User: The target is an RNase H type-1 domain-containing protein from unclassified Candidatus Omnitrophota.

Target sequence: MKNKRVEIYIDGGSRGNPGPAGIGVVILDERGKKIKDIAKYIGETTNNIAEYNALLYGLEEALIIRADEILINMDSELVAKQLSGDYRVKDSNIKPLFERALNMLKSFKGFEIKHIKREKNKEADKLVNKAINLASLI

Starting nanobody, numbered sequentially along the chain: EVQLVESGGGLVQAGGSLRLFCAASGFTFSTYDMSWLRQAPGKRREWVALIMRGGNILYADSVKDRFTISRDNAKNTVSLQMNSLKPEDTAIYFCARPYSPNVILTVPGVLYWGQGTQVTVSS

Modelled complex:
Amino acid sequence: MKNKRVEIYIDGGSRGNPGPAGIGVVILDERGKKIKDIAKYIGETTNNIAEYNALLYGLEEALIIRADEILINMDSELVAKQLSGDYRVKDSNIKPLFERALNMLKSFKGFEIKHIKREKNKEADKLVNKAINLASLI
Amino acid sequence: EVQLVESGGGLVQAGGSLRLFCAASGFTFSTYDMSWLRQAPGKRREWVALIMRGGNILYADSVKDRFTISRDNAKNTVSLQMNSLKPEDTAIYFCARPYSPNVILTVPGVLYWGQGTQVTVSS
């Protein structure tokens, strides 16, 4: 059947804060085989908004492929602390993204989000850079 | 060692209330999200409520507006206030935490959980 459980690596970033921004998403099946990746330029924005967009793109793709259970890996300490509630989200540009992410998680039978070290997120980071580089050629 | 001990279960009539408690020891409680799960006879264990280390809360749709999860970091306890109980809430209730503190959100997931406390709701 479809991908019952998937592991997702997300990264978002900008060159400058704000600056040209992109997101990277890598999706692996239960055996660790890559199913899909996404590299997308998202315009000029801040690092924090790029990180939330990466999370939202990862969640949306998991819904599209009908995953039952998901594990999301990210290296953003700020987003992790906002999700856990250690930092309050008061920024009017971030709060809708934060609320949408929490609401999307309810659609899965199981979900886990892990804060991982940057060196463990290299492929997603490469996708961010690819997205920004390709946009600069236009 | 990690220990999670549930209490407060019992027999209650439909429409009634119970409050469950979970005493935690053997780890730095304040750095972990905590959750309640339940398992009805013949069914898979399902999540009920999650309270994150920073205070954010999620509920399963089936218990939203009827159940309230809370935590007390000074006492290393998690509580579940259950109101307007229904026969379908009959289950063994388990307190749980993630395997490591770098896990921010998990439901269900890889968890430590206790032996559970029985809740029986009669019609």

All structures and outcomes here are computed predictions about the binding interface, not measurements.

Assuming the nanobody's Gly54Pro mutant were built, would it beat the starting design at binding the target?

Reply: Probably not; it is predicted to fall short. The substitution puts a rigid proline in place of a flexible glycine in CDR2. Neither version has a reliable placement on the target, so no contact explains the drop. The starting design is still the incumbent.

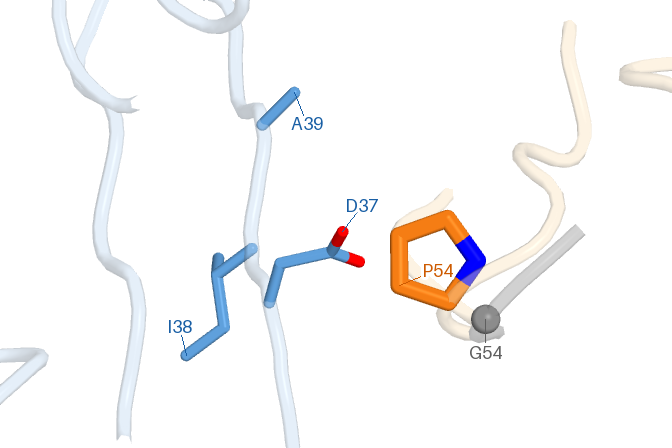
Gly54Pro, with the old binder laid onto the new pose, shows the old residue in gray, the new in orange, and target Asp37, Ile38 and Ala39 in blue. Here and below, any dashes link polar atoms that lie close in one sampled model; the description keeps to bonds found in a majority of the models.

User: True or false: relative to the incumbent, Asn56His would favor binding.

Reply: False; it is expected to disfavor binding. A small amide in CDR2 becomes a bulkier ring, but the binding mode is uncertain before and after, so the cause is unclear.

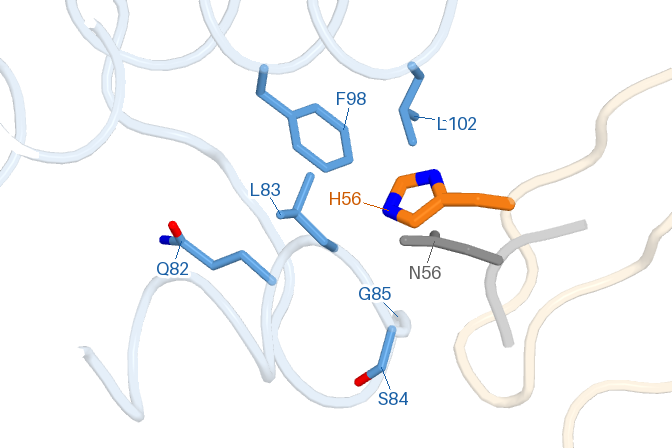
Asn56His is shown with target Gln82, Leu83, Ser84 and Gly85.

User: Rate Gly54Gln: helps, hurts, or neutral?

Reply: Hurts, by the prediction. Again there is no dependable pose. Since proline and glutamine both fall behind, this spot in CDR2 may need glycine's small size or backbone freedom.

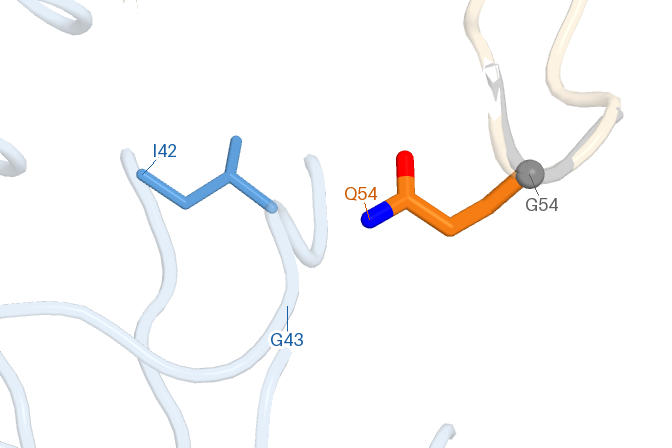
Gly54Gln appears with target Ile42 and Gly43, the old binder overlaid on the new pose.

User: What would you expect Met52Val to do to the strength of binding, if anything?

Reply: Probably weaken it. A long, flexible CDR2 side chain becomes short and branched. Neither design settles convincingly on the target, so the loss cannot be traced to a contact.

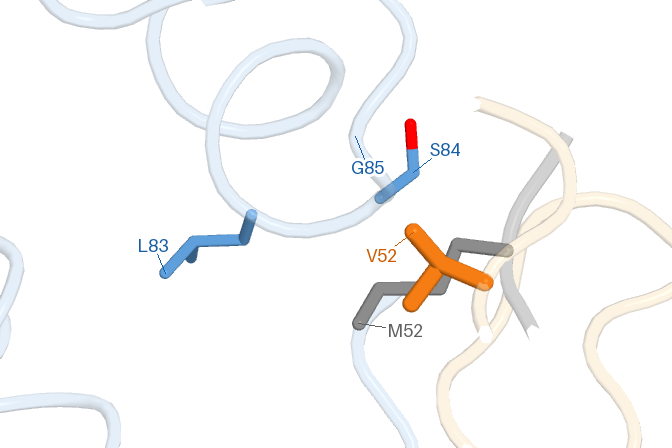
Met52Val is drawn with target Leu83, Ser84 and Gly85.

User: Where does Gly54Leu+Thr106Asp+Val107Gln stand relative to the incumbent?

Reply: Behind it in predicted binding. The mutant adds bulk to CDR2 and makes CDR3 more polar, and its placement remains uncertain. Any of the substitutions could be responsible, and none is kept.

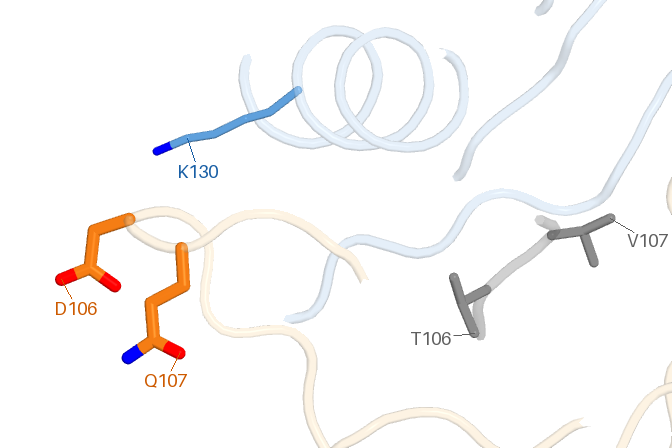
Thr106Asp and Val107Gln appear with target Lys130, the old binder overlaid on the new pose.

User: If Thr106Val+Val107Ile+Val110His were built, would it beat the incumbent?

Reply: Most likely, yes, and by a wide predicted margin. The nanobody now takes a well-defined pose, with CDR3 along a target strand. Binder Val106 forms a backbone-to-backbone hydrogen bond with target Phe111 and rests against that residue. Binder Ile107 nestles against target Leu71, Gly110 and Phe111, while binder His110 only grazes target Arg5 and Glu112.

Valine and isoleucine are nonpolar and favor an extended backbone, which plausibly suits pairing with a strand beside a hydrophobic patch. The substitutions arrive together, though, so none can take the credit alone. This mutant becomes the incumbent.

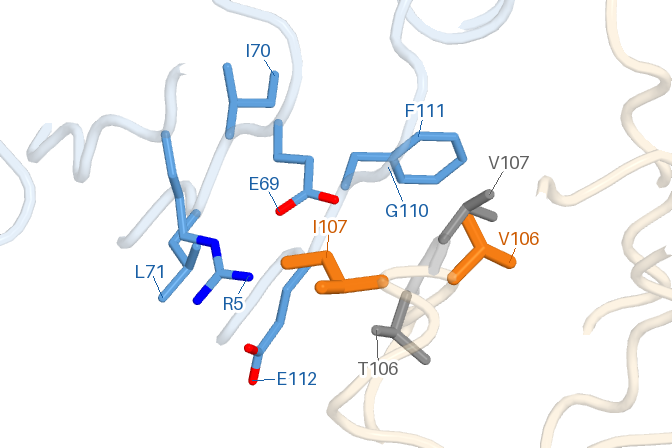
Thr106Val and Val107Ile appear with target Leu71, Gly110 and Phe111, the old binder overlaid on the new pose.

User: True or false: Leu105Ile would improve on the incumbent's binding.

Reply: False; predicted binding is about the same. Either side chain at this CDR3 position lies against target Glu112. Rearranging a hydrocarbon probably offers that acidic neighbor nothing new, and the incumbent keeps its leucine.

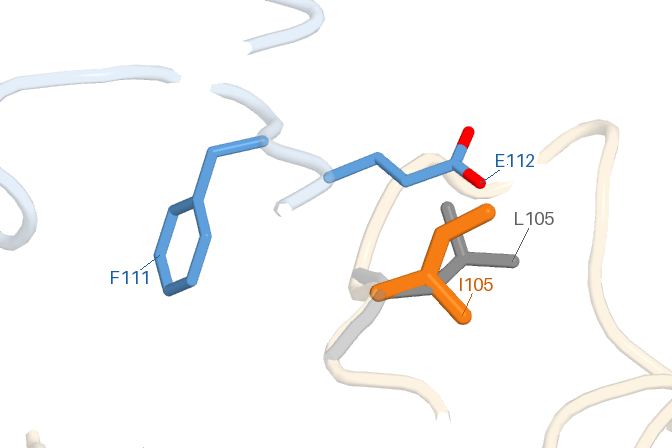
Leu105Ile is shown with target Phe111 and Glu112.

User: Does Met52Phe help, hurt, or make no difference?

Reply: It is predicted to hurt. Binder Met52 sits against target Ser84, at the end of a helix. Phenylalanine keeps that contact and also reaches target Leu83, but binder Leu58 loses its packing against target Leu105. The rigid ring may nudge CDR2 out of position, costing more than it gains.

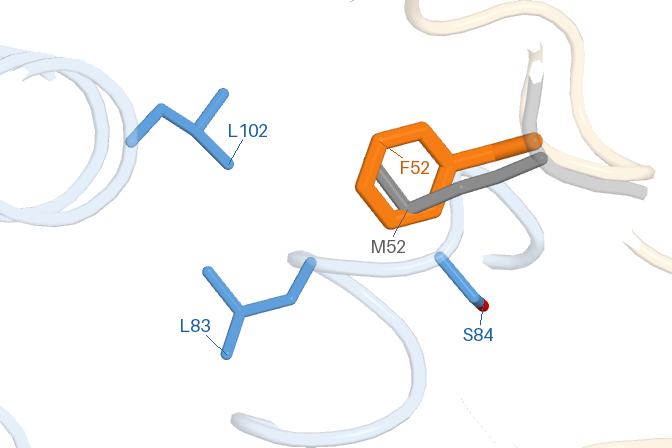
Met52Phe is drawn with target Leu83, Ser84 and Leu102.

User: What would Met52Ser+Tyr59Trp+His110Trp do to binding strength?

Reply: It is expected to weaken it greatly. Locally, little looks amiss. Binder Ser52 still touches target Ser84 and adds a hydrogen bond to its backbone. In CDR2, Trp59 merely brushes target Lys106, as the tyrosine does, and binder Trp110 makes fuller contact with target Glu112 than the histidine does.

Elsewhere, however, binder Trp47 loses its hydrogen bond to the backbone of target Phe108 and its contact with target Lys109, and binder Leu50 comes away from target Phe111. Those losses may explain the drop, but they cannot be assigned to one substitution.

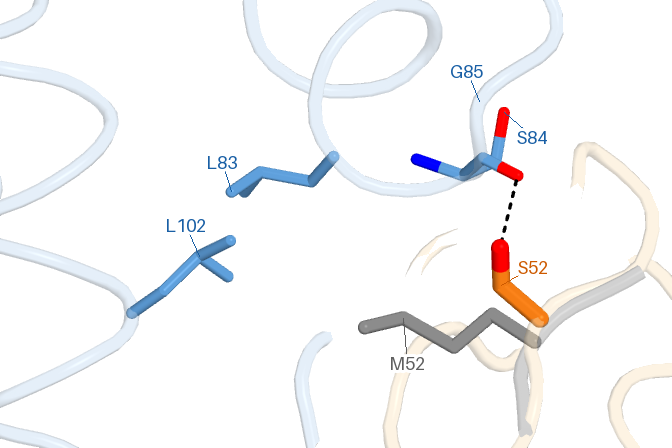
Met52Ser is shown with target Leu83, Ser84 and Gly85.

User: Where does the Ile104Leu mutant stand against the incumbent?

Reply: Far behind it, as modelled. In CDR3, Ile104 fits among target Leu83, Ser84, Phe111 and Ile113, bridging helix and strand, and its backbone hydrogen bonds to that of target Ile113. Leucine keeps all of this except the Ser84 contact, and binder Leu58 also parts from target Leu105. The two side chains are the same size, so this site appears sensitive to where the chain branches.

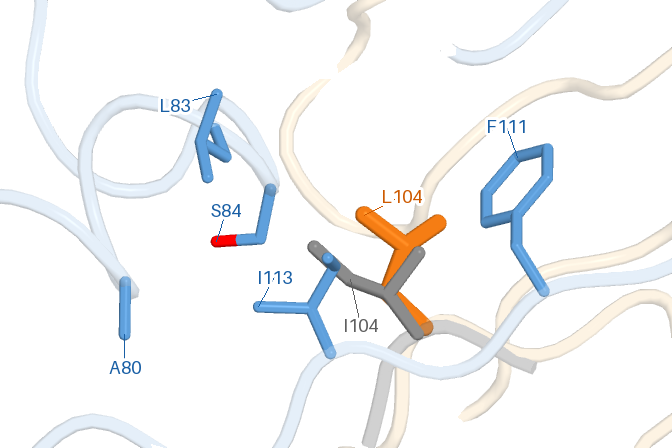
Ile104Leu is drawn with target Leu83, Ser84, Phe111 and Ile113.

User: Would a Val103Glu mutant outdo the incumbent at binding?

Reply: Probably not; it is predicted to fall far short. Val103 in CDR3 leans on target Glu112, and with glutamate there the nanobody no longer has a trustworthy pose. Repulsion between the acidic side chains is a reasonable guess, though no reliable contacts remain to confirm it.

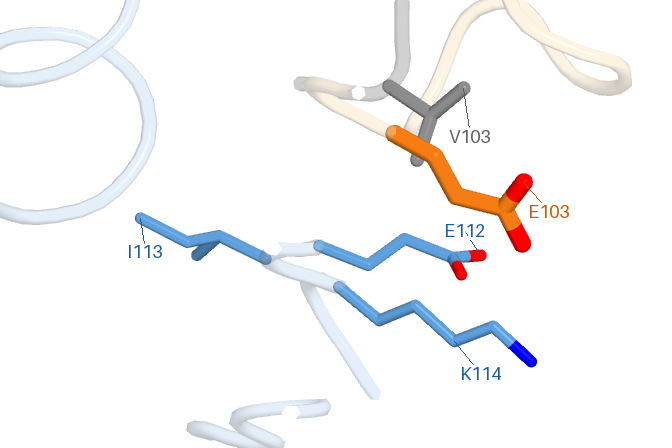
Val103Glu appears with target Glu112, Ile113 and Lys114.

User: True or false: relative to the incumbent, His110Glu would favor binding.

Reply: True, according to the prediction. Where the CDR3 histidine hardly reaches target Arg5 and Glu112, glutamate forms a salt bridge with Arg5. It also sits near the negative charge of target Glu112, but the attraction apparently outweighs that cost. His110Glu is carried into the new incumbent.

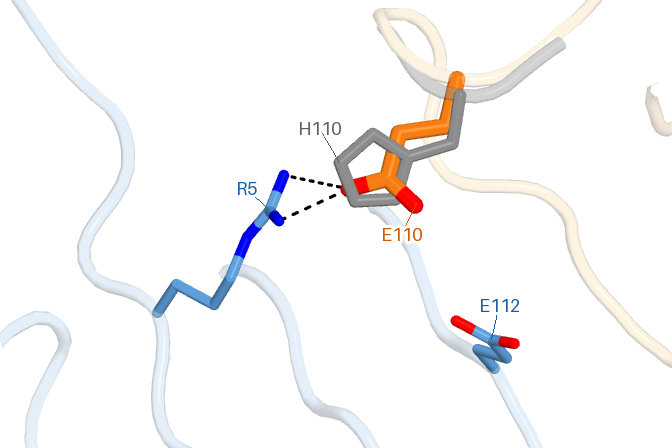
His110Glu is shown with target Arg5 and Glu112.

User: Rate Asn56Arg: helps, hurts, or neutral?

Reply: Hurts, and the predicted loss is large. Binder Asn56 hydrogen bonds to the backbone of target Gln82 and Leu83 and lies against target Ser84 and Gly85. Arginine keeps the hydrogen bonds and the Gly85 contact, but leaves Ser84 and extends to target Phe98 and Leu102. A compact amide probably caps this helix end more neatly, whereas arginine brings a long, charged side chain to a nonpolar surface.

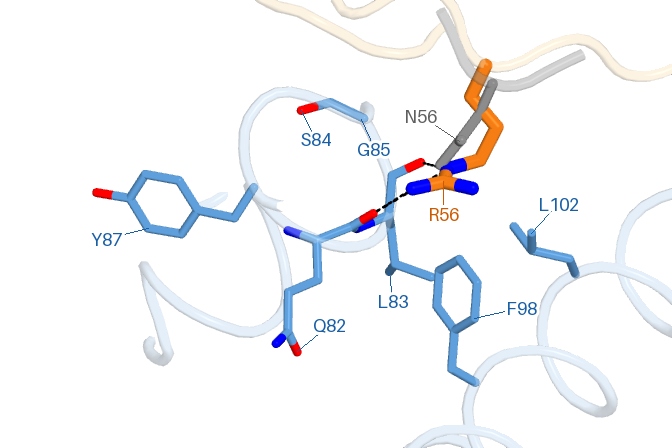
Asn56Arg is drawn with target Gln82, Leu83, Ser84, Gly85, Phe98 and Leu102.

User: What effect, if any, would you expect from Val106Gln?

Reply: Probably weaker binding. The CDR3 glutamine preserves valine's backbone hydrogen bond and packing with target Phe111. The modelled differences lie farther off, where binder Leu58 loses contact with target Lys106 and the binder's framework Lys64 comes near that same positive residue. A longer, polar side chain may shift how the nanobody sits, and the incumbent retains valine.

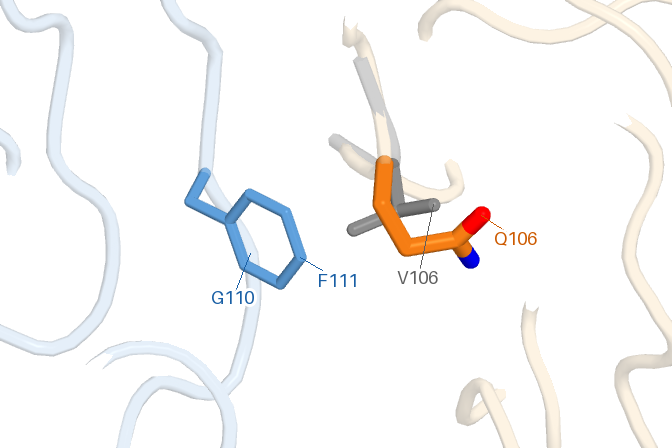
Val106Gln appears with target Gly110 and Phe111.

User: Where does Glu110Asp stand relative to the incumbent?

Reply: Behind it in computed binding. Both acids form the salt bridge with target Arg5 and both lie near target Glu112, so the contacts do not explain the difference. Glutamate's extra length may allow better geometry between those opposing charges.

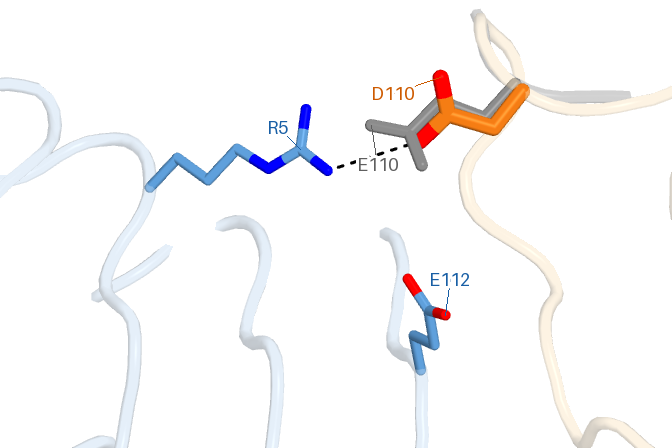
Glu110Asp is shown with target Arg5 and Glu112.

User: Assuming Leu105Ser were built, would it beat the incumbent?

Reply: Most likely, yes; predicted binding improves. The binder's leucine only rests against target Glu112, while serine keeps that contact and adds a hydrogen bond to it. Since isoleucine makes no real difference here, the gain probably comes from giving the acidic residue a polar partner. This mutant becomes the incumbent.

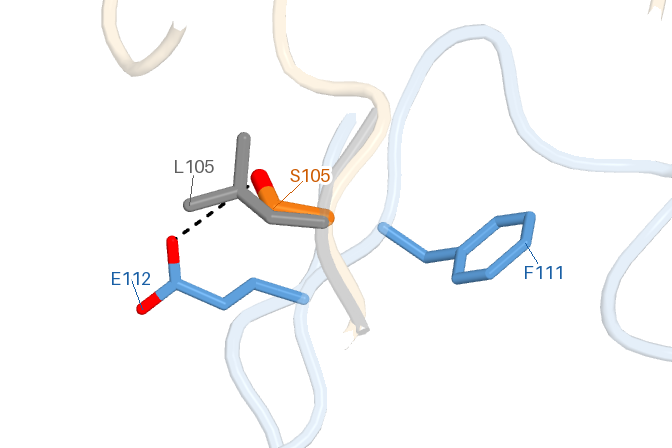
Leu105Ser is drawn with target Phe111 and Glu112.

User: Which design ranks best overall?

Reply: The one carrying Leu105Ser+Thr106Val+Val107Ile+Val110Glu relative to the start. All of these lie in CDR3, and the design is predicted to bind far better than the starting nanobody.

Final sequence: EVQLVESGGGLVQAGGSLRLFCAASGFTFSTYDMSWLRQAPGKRREWVALIMRGGNILYADSVKDRFTISRDNAKNTVSLQMNSLKPEDTAIYFCARPYSPNVISVIPGELYWGQGTQVTVSS

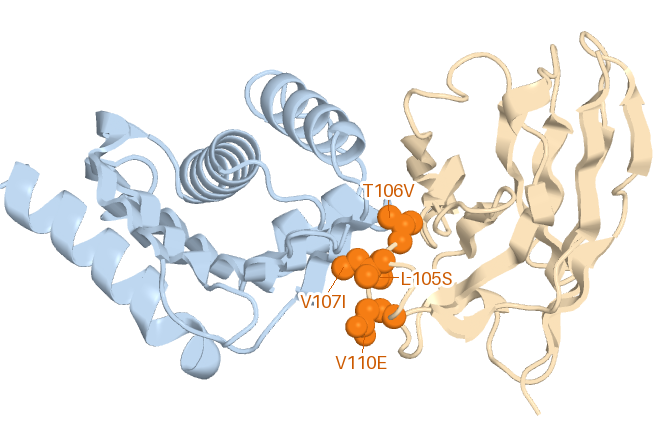
The whole final complex shows the target in pale blue and the binder in pale orange, with side chains that differ from the start as orange spheres.

User: What does this target want from a binder?

Reply: The predictions favor a CDR3 that pairs with the target strand, joining the backbones of binder Ile104 and Val106 to those of target Ile113 and Phe111. Nonpolar, beta-branched side chains suit this stretch, with valine at binder positions 103 and 106 and isoleucine at 104 and 107, although Ile107 is never tested alone. The target's charged residues favor polar partners, namely binder Ser105 for target Glu112 and binder Glu110 for target Arg5.

In CDR2, the predictions favor keeping flexible Met52, small Gly54 and the compact amide of Asn56 around the helix end at target Ser84, with binder Arg53 forming a salt bridge to target Asp86. The binder's hydrophobic Trp47, Leu50 and Leu58 gather around target Phe111, and several losing mutants disturb contacts made by this group.

The predictions argue against an acid at binder position 103, leucine at 104, glutamine at 106, the shorter acid at 110, phenylalanine at 52 and bulkier residues at 56. They also suggest judging each substitution across the whole interface, because a contact gained locally can come with packing lost elsewhere.